The surface this nanobody covered on its target, an XRE family transcriptional regulator, took in a patch of helices and the loops beside it. Every structure and binding outcome here was estimated by computation, and none was measured.

Target sequence: MEGLSHRLKQRREEMKFTQAKLGELAGMSQQSIQLIEAGETQRPRKLIELATALKCDAAWLIYGSTGPRAA

Starting nanobody: QVQLVESGGGMVQPGGSLRLSCAASGFGEGEYLDSWVRRAPGKGPEWVSTIIEEAGYISYADSVKGRFTISRDNAKNTLYLQMNSLKPEDTALYYCARIILSHGPDGEGHWGQGTQVTVSS

Numbering runs sequentially along each chain, without an antibody scheme. All mutations were in the binder, and each design was made from the baseline, meaning the best design up to that point.

The first design had methionine in place of Leu33 in CDR1 and alanine in place of Gly107 in CDR3. The leucine had grazed target Leu47, Ile62 and Tyr63, and the glycine target Arg43. Predicted binding remained comparable, so the baseline stood. Met33 packed against those three residues and target Ala59, and the Ala107 backbone hydrogen-bonded to target Arg43, but the added contacts brought no evident gain.

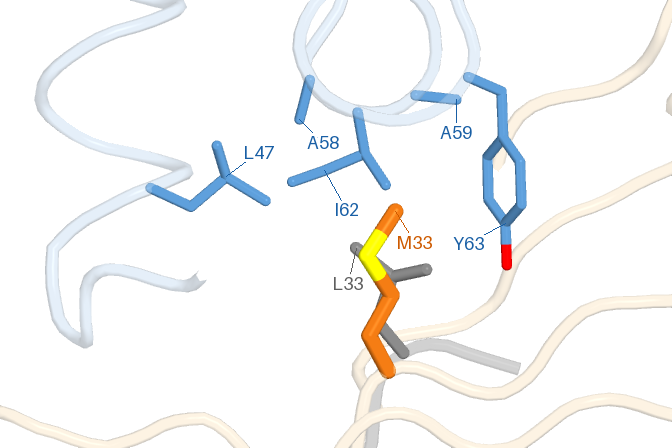
Methionine (orange) in place of Leu33 (gray), with target residues including Leu47, Ile62 and Tyr63 in blue. Throughout, dashed lines are the polar contacts of just the one model drawn; only those that persist from model to model count as bonds in the text.

In CDR2 came valine in place of Thr50 and phenylalanine in place of Tyr57. The threonine had rested on target Ala59. The tyrosine had lain against target Asp57, Ala58 and Ala59, hydrogen-bonding to the aspartate and both alanine backbones. This binder was expected to bind less avidly than the baseline, and it could not be placed reliably. Both mutations removed a hydroxyl, and the tyrosine's was plausibly the costlier loss.

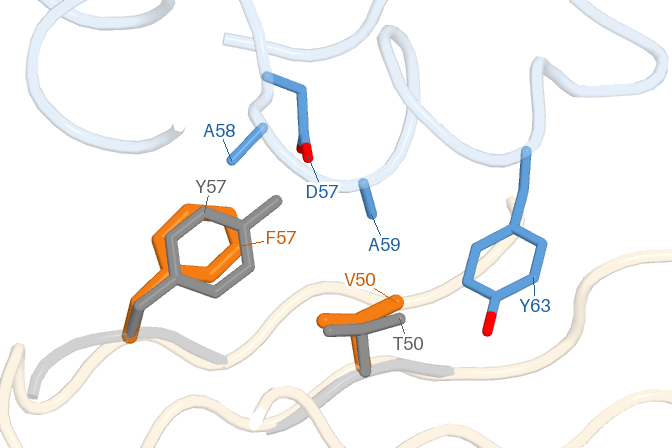
Valine and phenylalanine in place of Thr50 and Tyr57, overlaid on the earlier pose near target Asp57, Ala58 and Ala59.

Tryptophan in place of Tyr57, at that same patch, was paired with glutamine in place of Gly109, a CDR3 residue that had brushed target Arg43. For modelled binding, the pair was neutral and was not kept. Trp57 packed against target Ala51, Asp57 and Ala58 and still hydrogen-bonded to the aspartate, while Gln109 bonded to target Tyr63. An aromatic ring bearing a hydrogen-bond donor seemed to suit binder position 57.

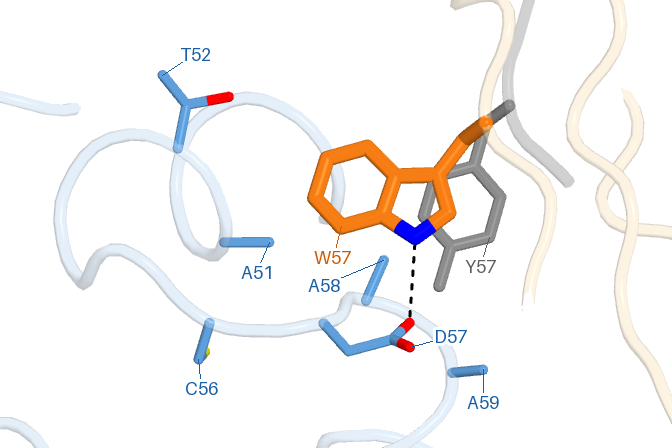
Tryptophan in place of Tyr57, beside target Ala51, Asp57 and Ala58.

Next came isoleucine in place of Leu33, at the edge of target Leu47, Ile62 and Tyr63, and serine in place of Gly104, which had no stable contact from CDR3. Predicted binding deteriorated. No dependable pose emerged, so the cause stayed unclear.

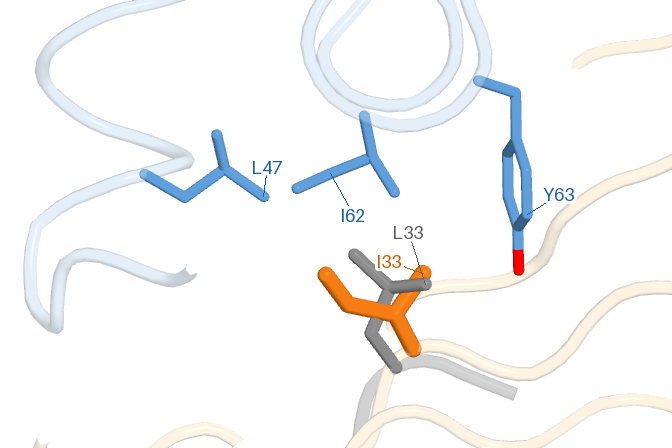
Isoleucine in place of Leu33, near target Leu47, Ile62 and Tyr63.

Aspartate in place of His103 changed another CDR3 residue without a steady partner. The binder was predicted to bind more avidly and became the baseline. Asp103 lay against target Arg45 and hydrogen-bonded to its backbone, while its own backbone bonded to target Thr41. Binder Leu101 and Ser102 now engaged target Arg43, and binder Asp106 gave up its bonds to the backbone of target Gln42 and Arg43. A small acid probably helped CDR3 resettle along this basic loop.

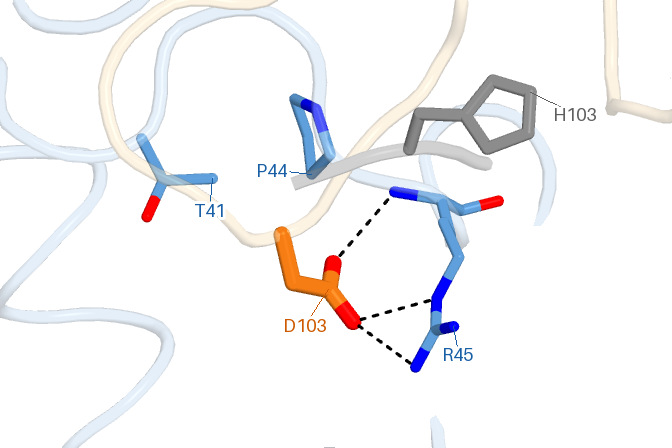
Aspartate in place of His103, with the old binder overlaid on the new pose near target Thr41, Pro44 and Arg45.

Glycine in place of Asp106 came with glutamate in place of Gly109. By then the aspartate only skimmed target Glu40 and Gln42, and Gly109 held no steady contact. Computed binding improved, and both were carried forward. Gly106 formed backbone-to-backbone hydrogen bonds with target Glu40 and Gln42, and Glu109 made a salt bridge to target Arg43, though binder Tyr57 lost its bond to target Ala58. The new charge pair, the removal of an acid near target Glu40, or both could have helped.

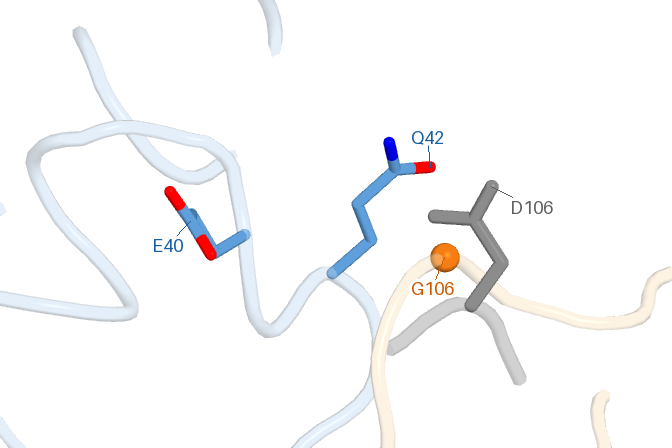
Glycine in place of Asp106, beside target Glu40 and Gln42.

Another CDR3 design had tryptophan in place of Leu101 and glutamate in place of Ser102. The leucine had packed against target Arg43, and the serine had paired with it backbone to backbone. For predicted binding, the combination was strongly detrimental. There was no trustworthy pose, though two larger side chains may have crowded the loop.

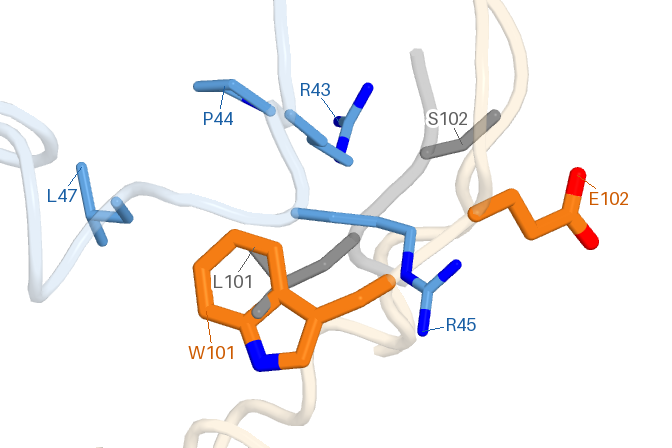
Tryptophan and glutamate in place of Leu101 and Ser102, near target Arg43, Arg45 and Leu47.

Proline in place of Ile99 altered a CDR3 residue that also leaned on target Arg43. Modelled binding remained comparable, and isoleucine stayed. Pro99 kept that contact, and binder Leu33 and Leu101 gained packing. However, binder Gly106 lost its backbone bonds and binder Glu31 lost a salt bridge to target Arg45, so gains and losses may have cancelled.

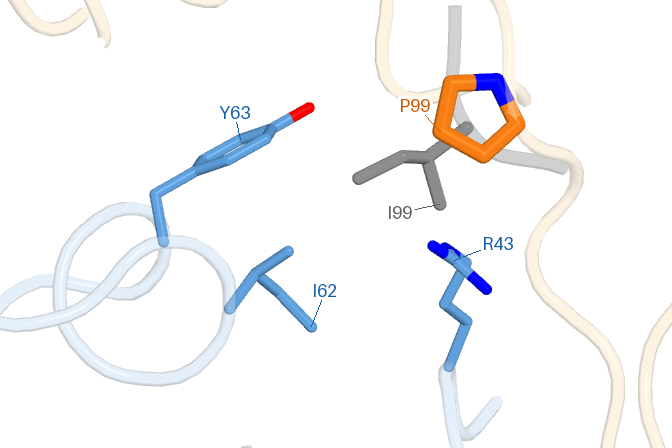
Proline in place of Ile99, with target Arg43, Ile62 and Tyr63.

Valine in place of Ala97 was combined with glutamate in place of Gly104, both in CDR3. The alanine had lightly touched target Tyr63, and the glycine target Glu40 and Thr41. This binder was expected to bind more avidly, and it became the baseline. Both new residues made the same marginal contacts, and binder Asp103 lost its bond to target Thr41, so the contacts did not explain the gain.

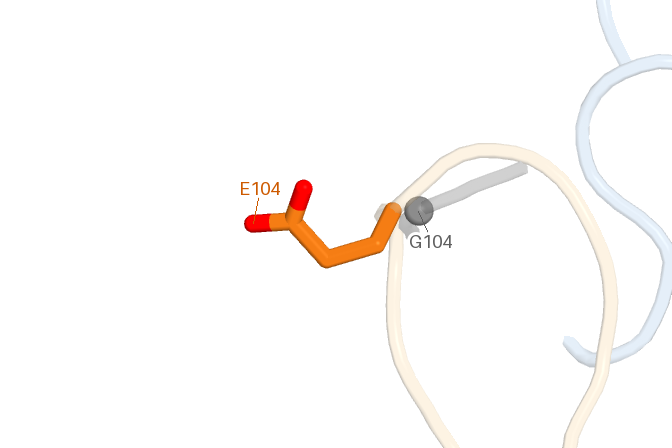
Glutamate in place of Gly104, with no target residue near enough to draw.

Glutamate in place of Leu101 was then tried at the contact with target Arg43. For computed binding, it was severely detrimental. Glu101 lay against target Arg45 instead, and binder Tyr57 stopped packing against target Asp57. Despite the nearby positive charges, this position apparently needed a medium-sized hydrophobic group, which can cover an arginine's aliphatic stem.

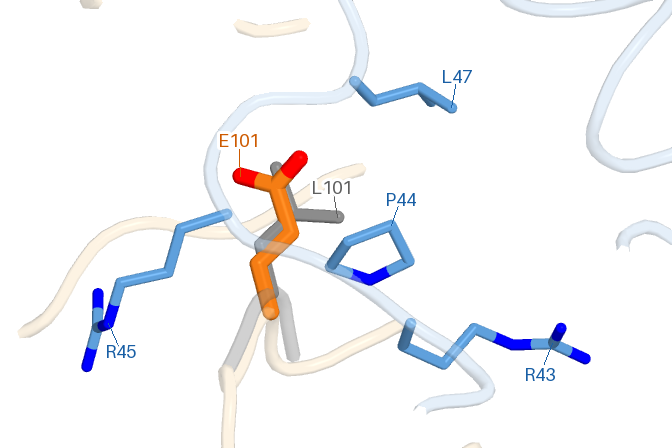
Glutamate in place of Leu101, near target Arg43 and Arg45.

Glutamine in place of Leu33 came with isoleucine in place of Pro105 in CDR3. The leucine had still only grazed target Leu47, Ile62 and Tyr63, and the proline target Glu40. Predicted binding deteriorated sharply, and the pose was uncertain. A polar group by a hydrophobic patch, or a loop loosened without its proline, could have been responsible.

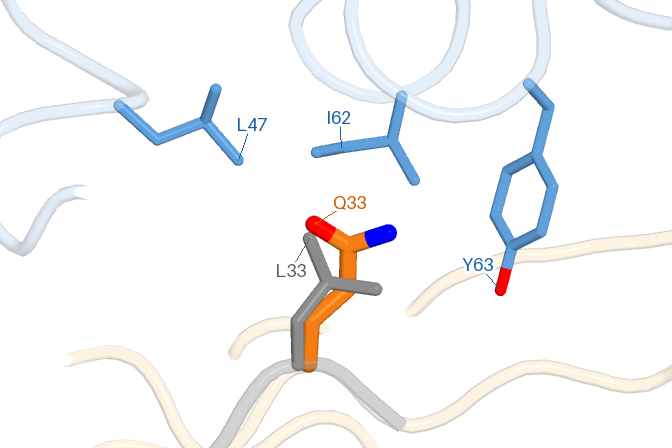
Glutamine in place of Leu33, near target Leu47, Ile62 and Tyr63.

The following design had tyrosine in place of Ser35 in CDR1 and lysine in place of Tyr57. The serine had packed against and hydrogen-bonded to target Tyr63. Tyr57 had covered target Ile48, Asp57 and Ala58, bonding to the aspartate and the target Ala59 backbone. The binder was predicted to bind far less avidly than the baseline. Tyr35 kept the serine's contacts, whereas Lys57 merely brushed target Ala71. That pointed to the lost ring, although the mutations were not separated.

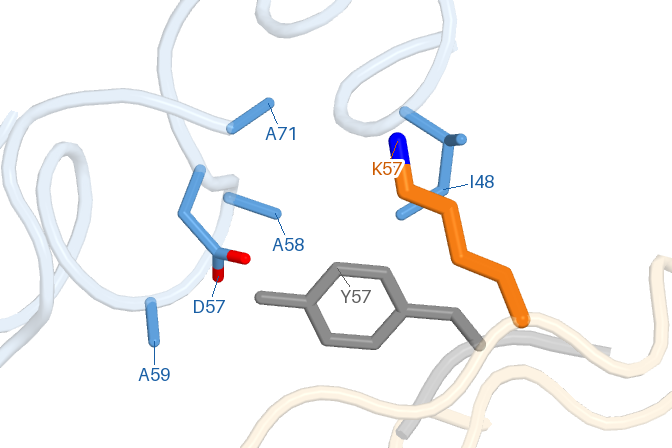
Lysine in place of Tyr57, with target Ile48, Asp57, Ala58 and Ala71.

Aspartate in place of Glu109 shortened the acid bridging to target Arg43. For modelled binding, this was beneficial, and it entered the baseline. The salt bridge persisted, and binder framework Val37 gained packing against target Tyr63. The shorter side chain may have held the charge pair with less flexibility to give up.

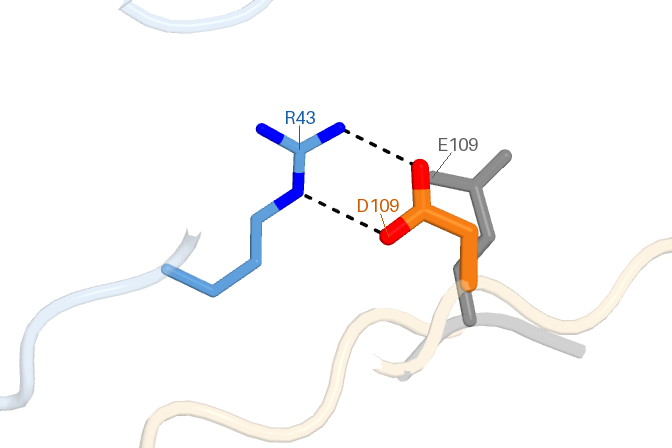
Aspartate in place of Glu109, beside target Arg43.

Asparagine in place of Val97 was paired with tryptophan in place of Asp103. The valine had skimmed target Tyr63, and the aspartate had held target Arg45 by packing and a bond to its backbone. Computed binding deteriorated. Asn97 hydrogen-bonded to target Tyr63, and Trp103 lay against target Arg45 and Lys46 without the aspartate's bond. Other contacts formed too, but binder Val37 left target Tyr63 and binder Leu101 left target Arg43, and these losses perhaps mattered more.

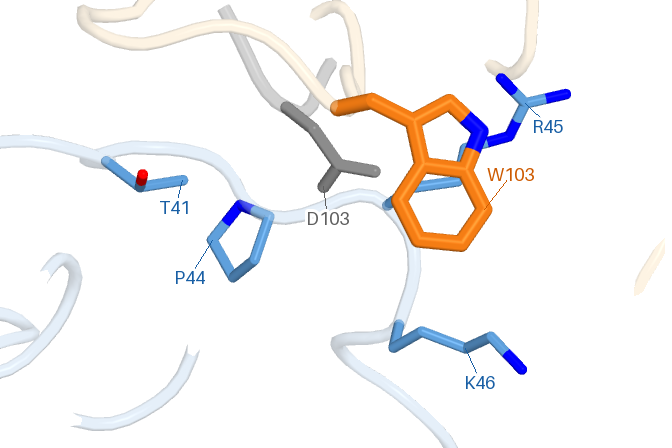
Tryptophan in place of Asp103, near target Arg45 and Lys46.

Methionine in place of Ser35 removed the hydroxyl beside target Tyr63. This binder was expected to bind less avidly than the baseline. Met35 packed there without a hydrogen bond. Binder Trp47 traded target Tyr63 for other contacts, and binder Tyr57 lost its bond to target Asp57, suggesting that the disturbance had spread.

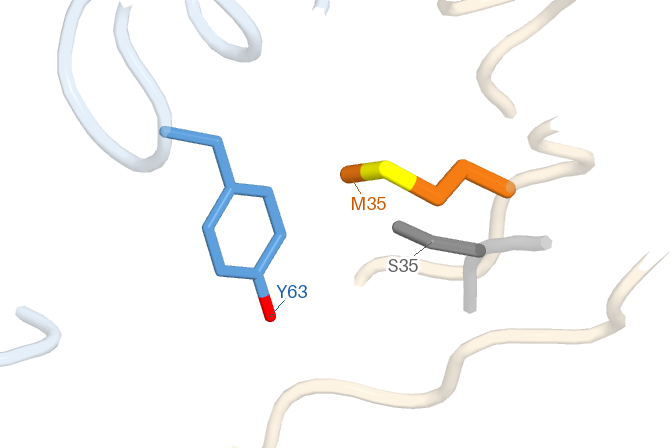
Methionine in place of Ser35, beside target Tyr63.

Arginine in place of Leu33 put a charge where the leucine had bordered target Leu47, Ile62 and Tyr63. For predicted binding, it was highly detrimental. No reliable pose was found, but the result fitted a preference for nonpolar residues here, with shape perhaps also counting, given the isoleucine design.

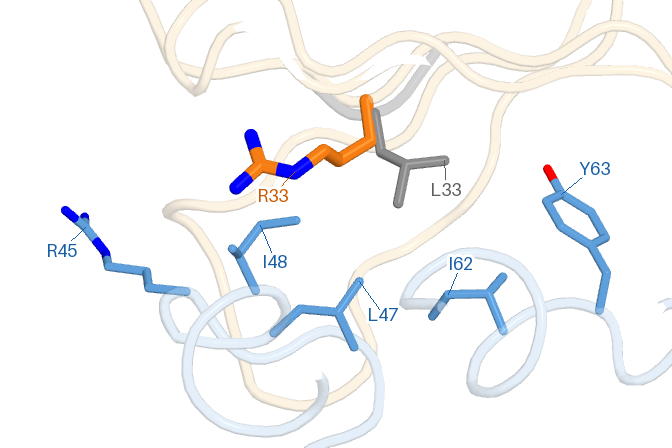
Arginine in place of Leu33, overlaid on the earlier pose near target Arg45, Leu47, Ile62 and Tyr63.

Alanine in place of Asp109 removed the acid paired with target Arg43. Modelled binding deteriorated greatly. Ala109 scarcely reached the arginine, and binder Gly106 lost its backbone bond to target Gln42. The salt bridge probably both attracted the target and steadied CDR3.

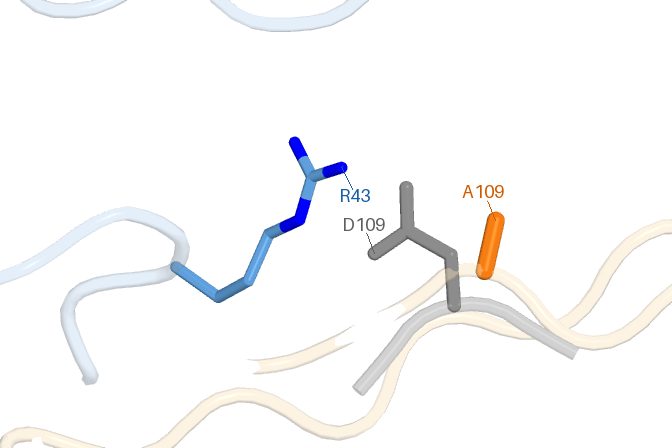
Alanine in place of Asp109, beside target Arg43.

Tryptophan in place of Ser102 enlarged the residue whose backbone paired with that of target Arg43. The binder was predicted to bind less avidly than the baseline. The backbone bond survived, so the contacts offered no explanation, though bulk may have been unwelcome.

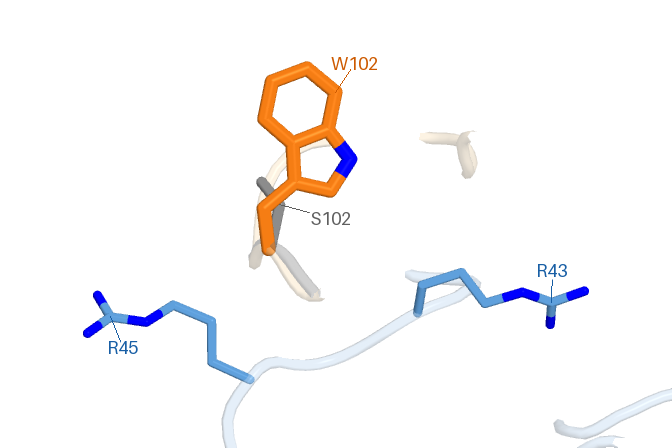
Tryptophan in place of Ser102, near target Arg43 and Arg45.

The best design overall was the one that introduced Asp109, and it also carried Val97, Asp103, Glu104 and Gly106. It was predicted to bind far better than the start, with a confidently modelled interface.

Its sequence: QVQLVESGGGMVQPGGSLRLSCAASGFGEGEYLDSWVRRAPGKGPEWVSTIIEEAGYISYADSVKGRFTISRDNAKNTLYLQMNSLKPEDTALYYCVRIILSDEPGGEDHWGQGTQVTVSS

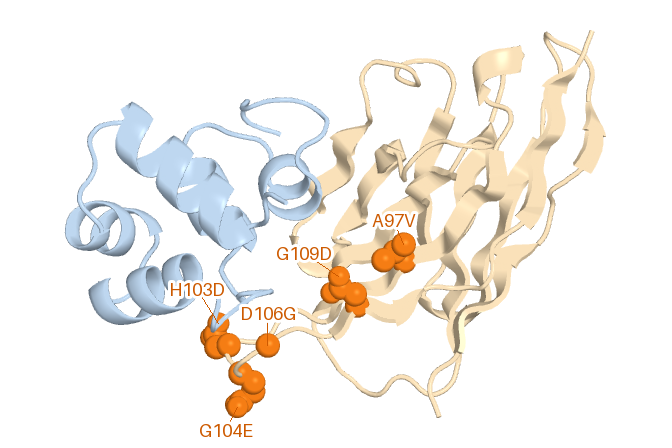
The whole final complex, with the target pale blue, the binder pale orange and side chains differing from the start as orange spheres.

Along the target's loop from Glu40 to Arg45, the predictions favored an acid at binder position 109, preferably aspartate, to pair with target Arg43. They also favored leucine at 101 against that arginine, with isoleucine or proline at 99. Small binder residues, Ser102, Asp103 and Gly106, supplied hydrogen bonds to the loop's backbone.

On the helical patch, they favored an aromatic hydrogen-bond donor at binder position 57, facing target Asp57 alongside binder Ser59. Binder Ser35 bonded to target Tyr63, with binder Val37 and Trp47 packed around that ring, and leucine or methionine suited binder position 33. The predictions argued against a charge at binder positions 33 or 101, bulk at 102, and giving up the hydrogen bonds at 35 and 57 or the acid at 109.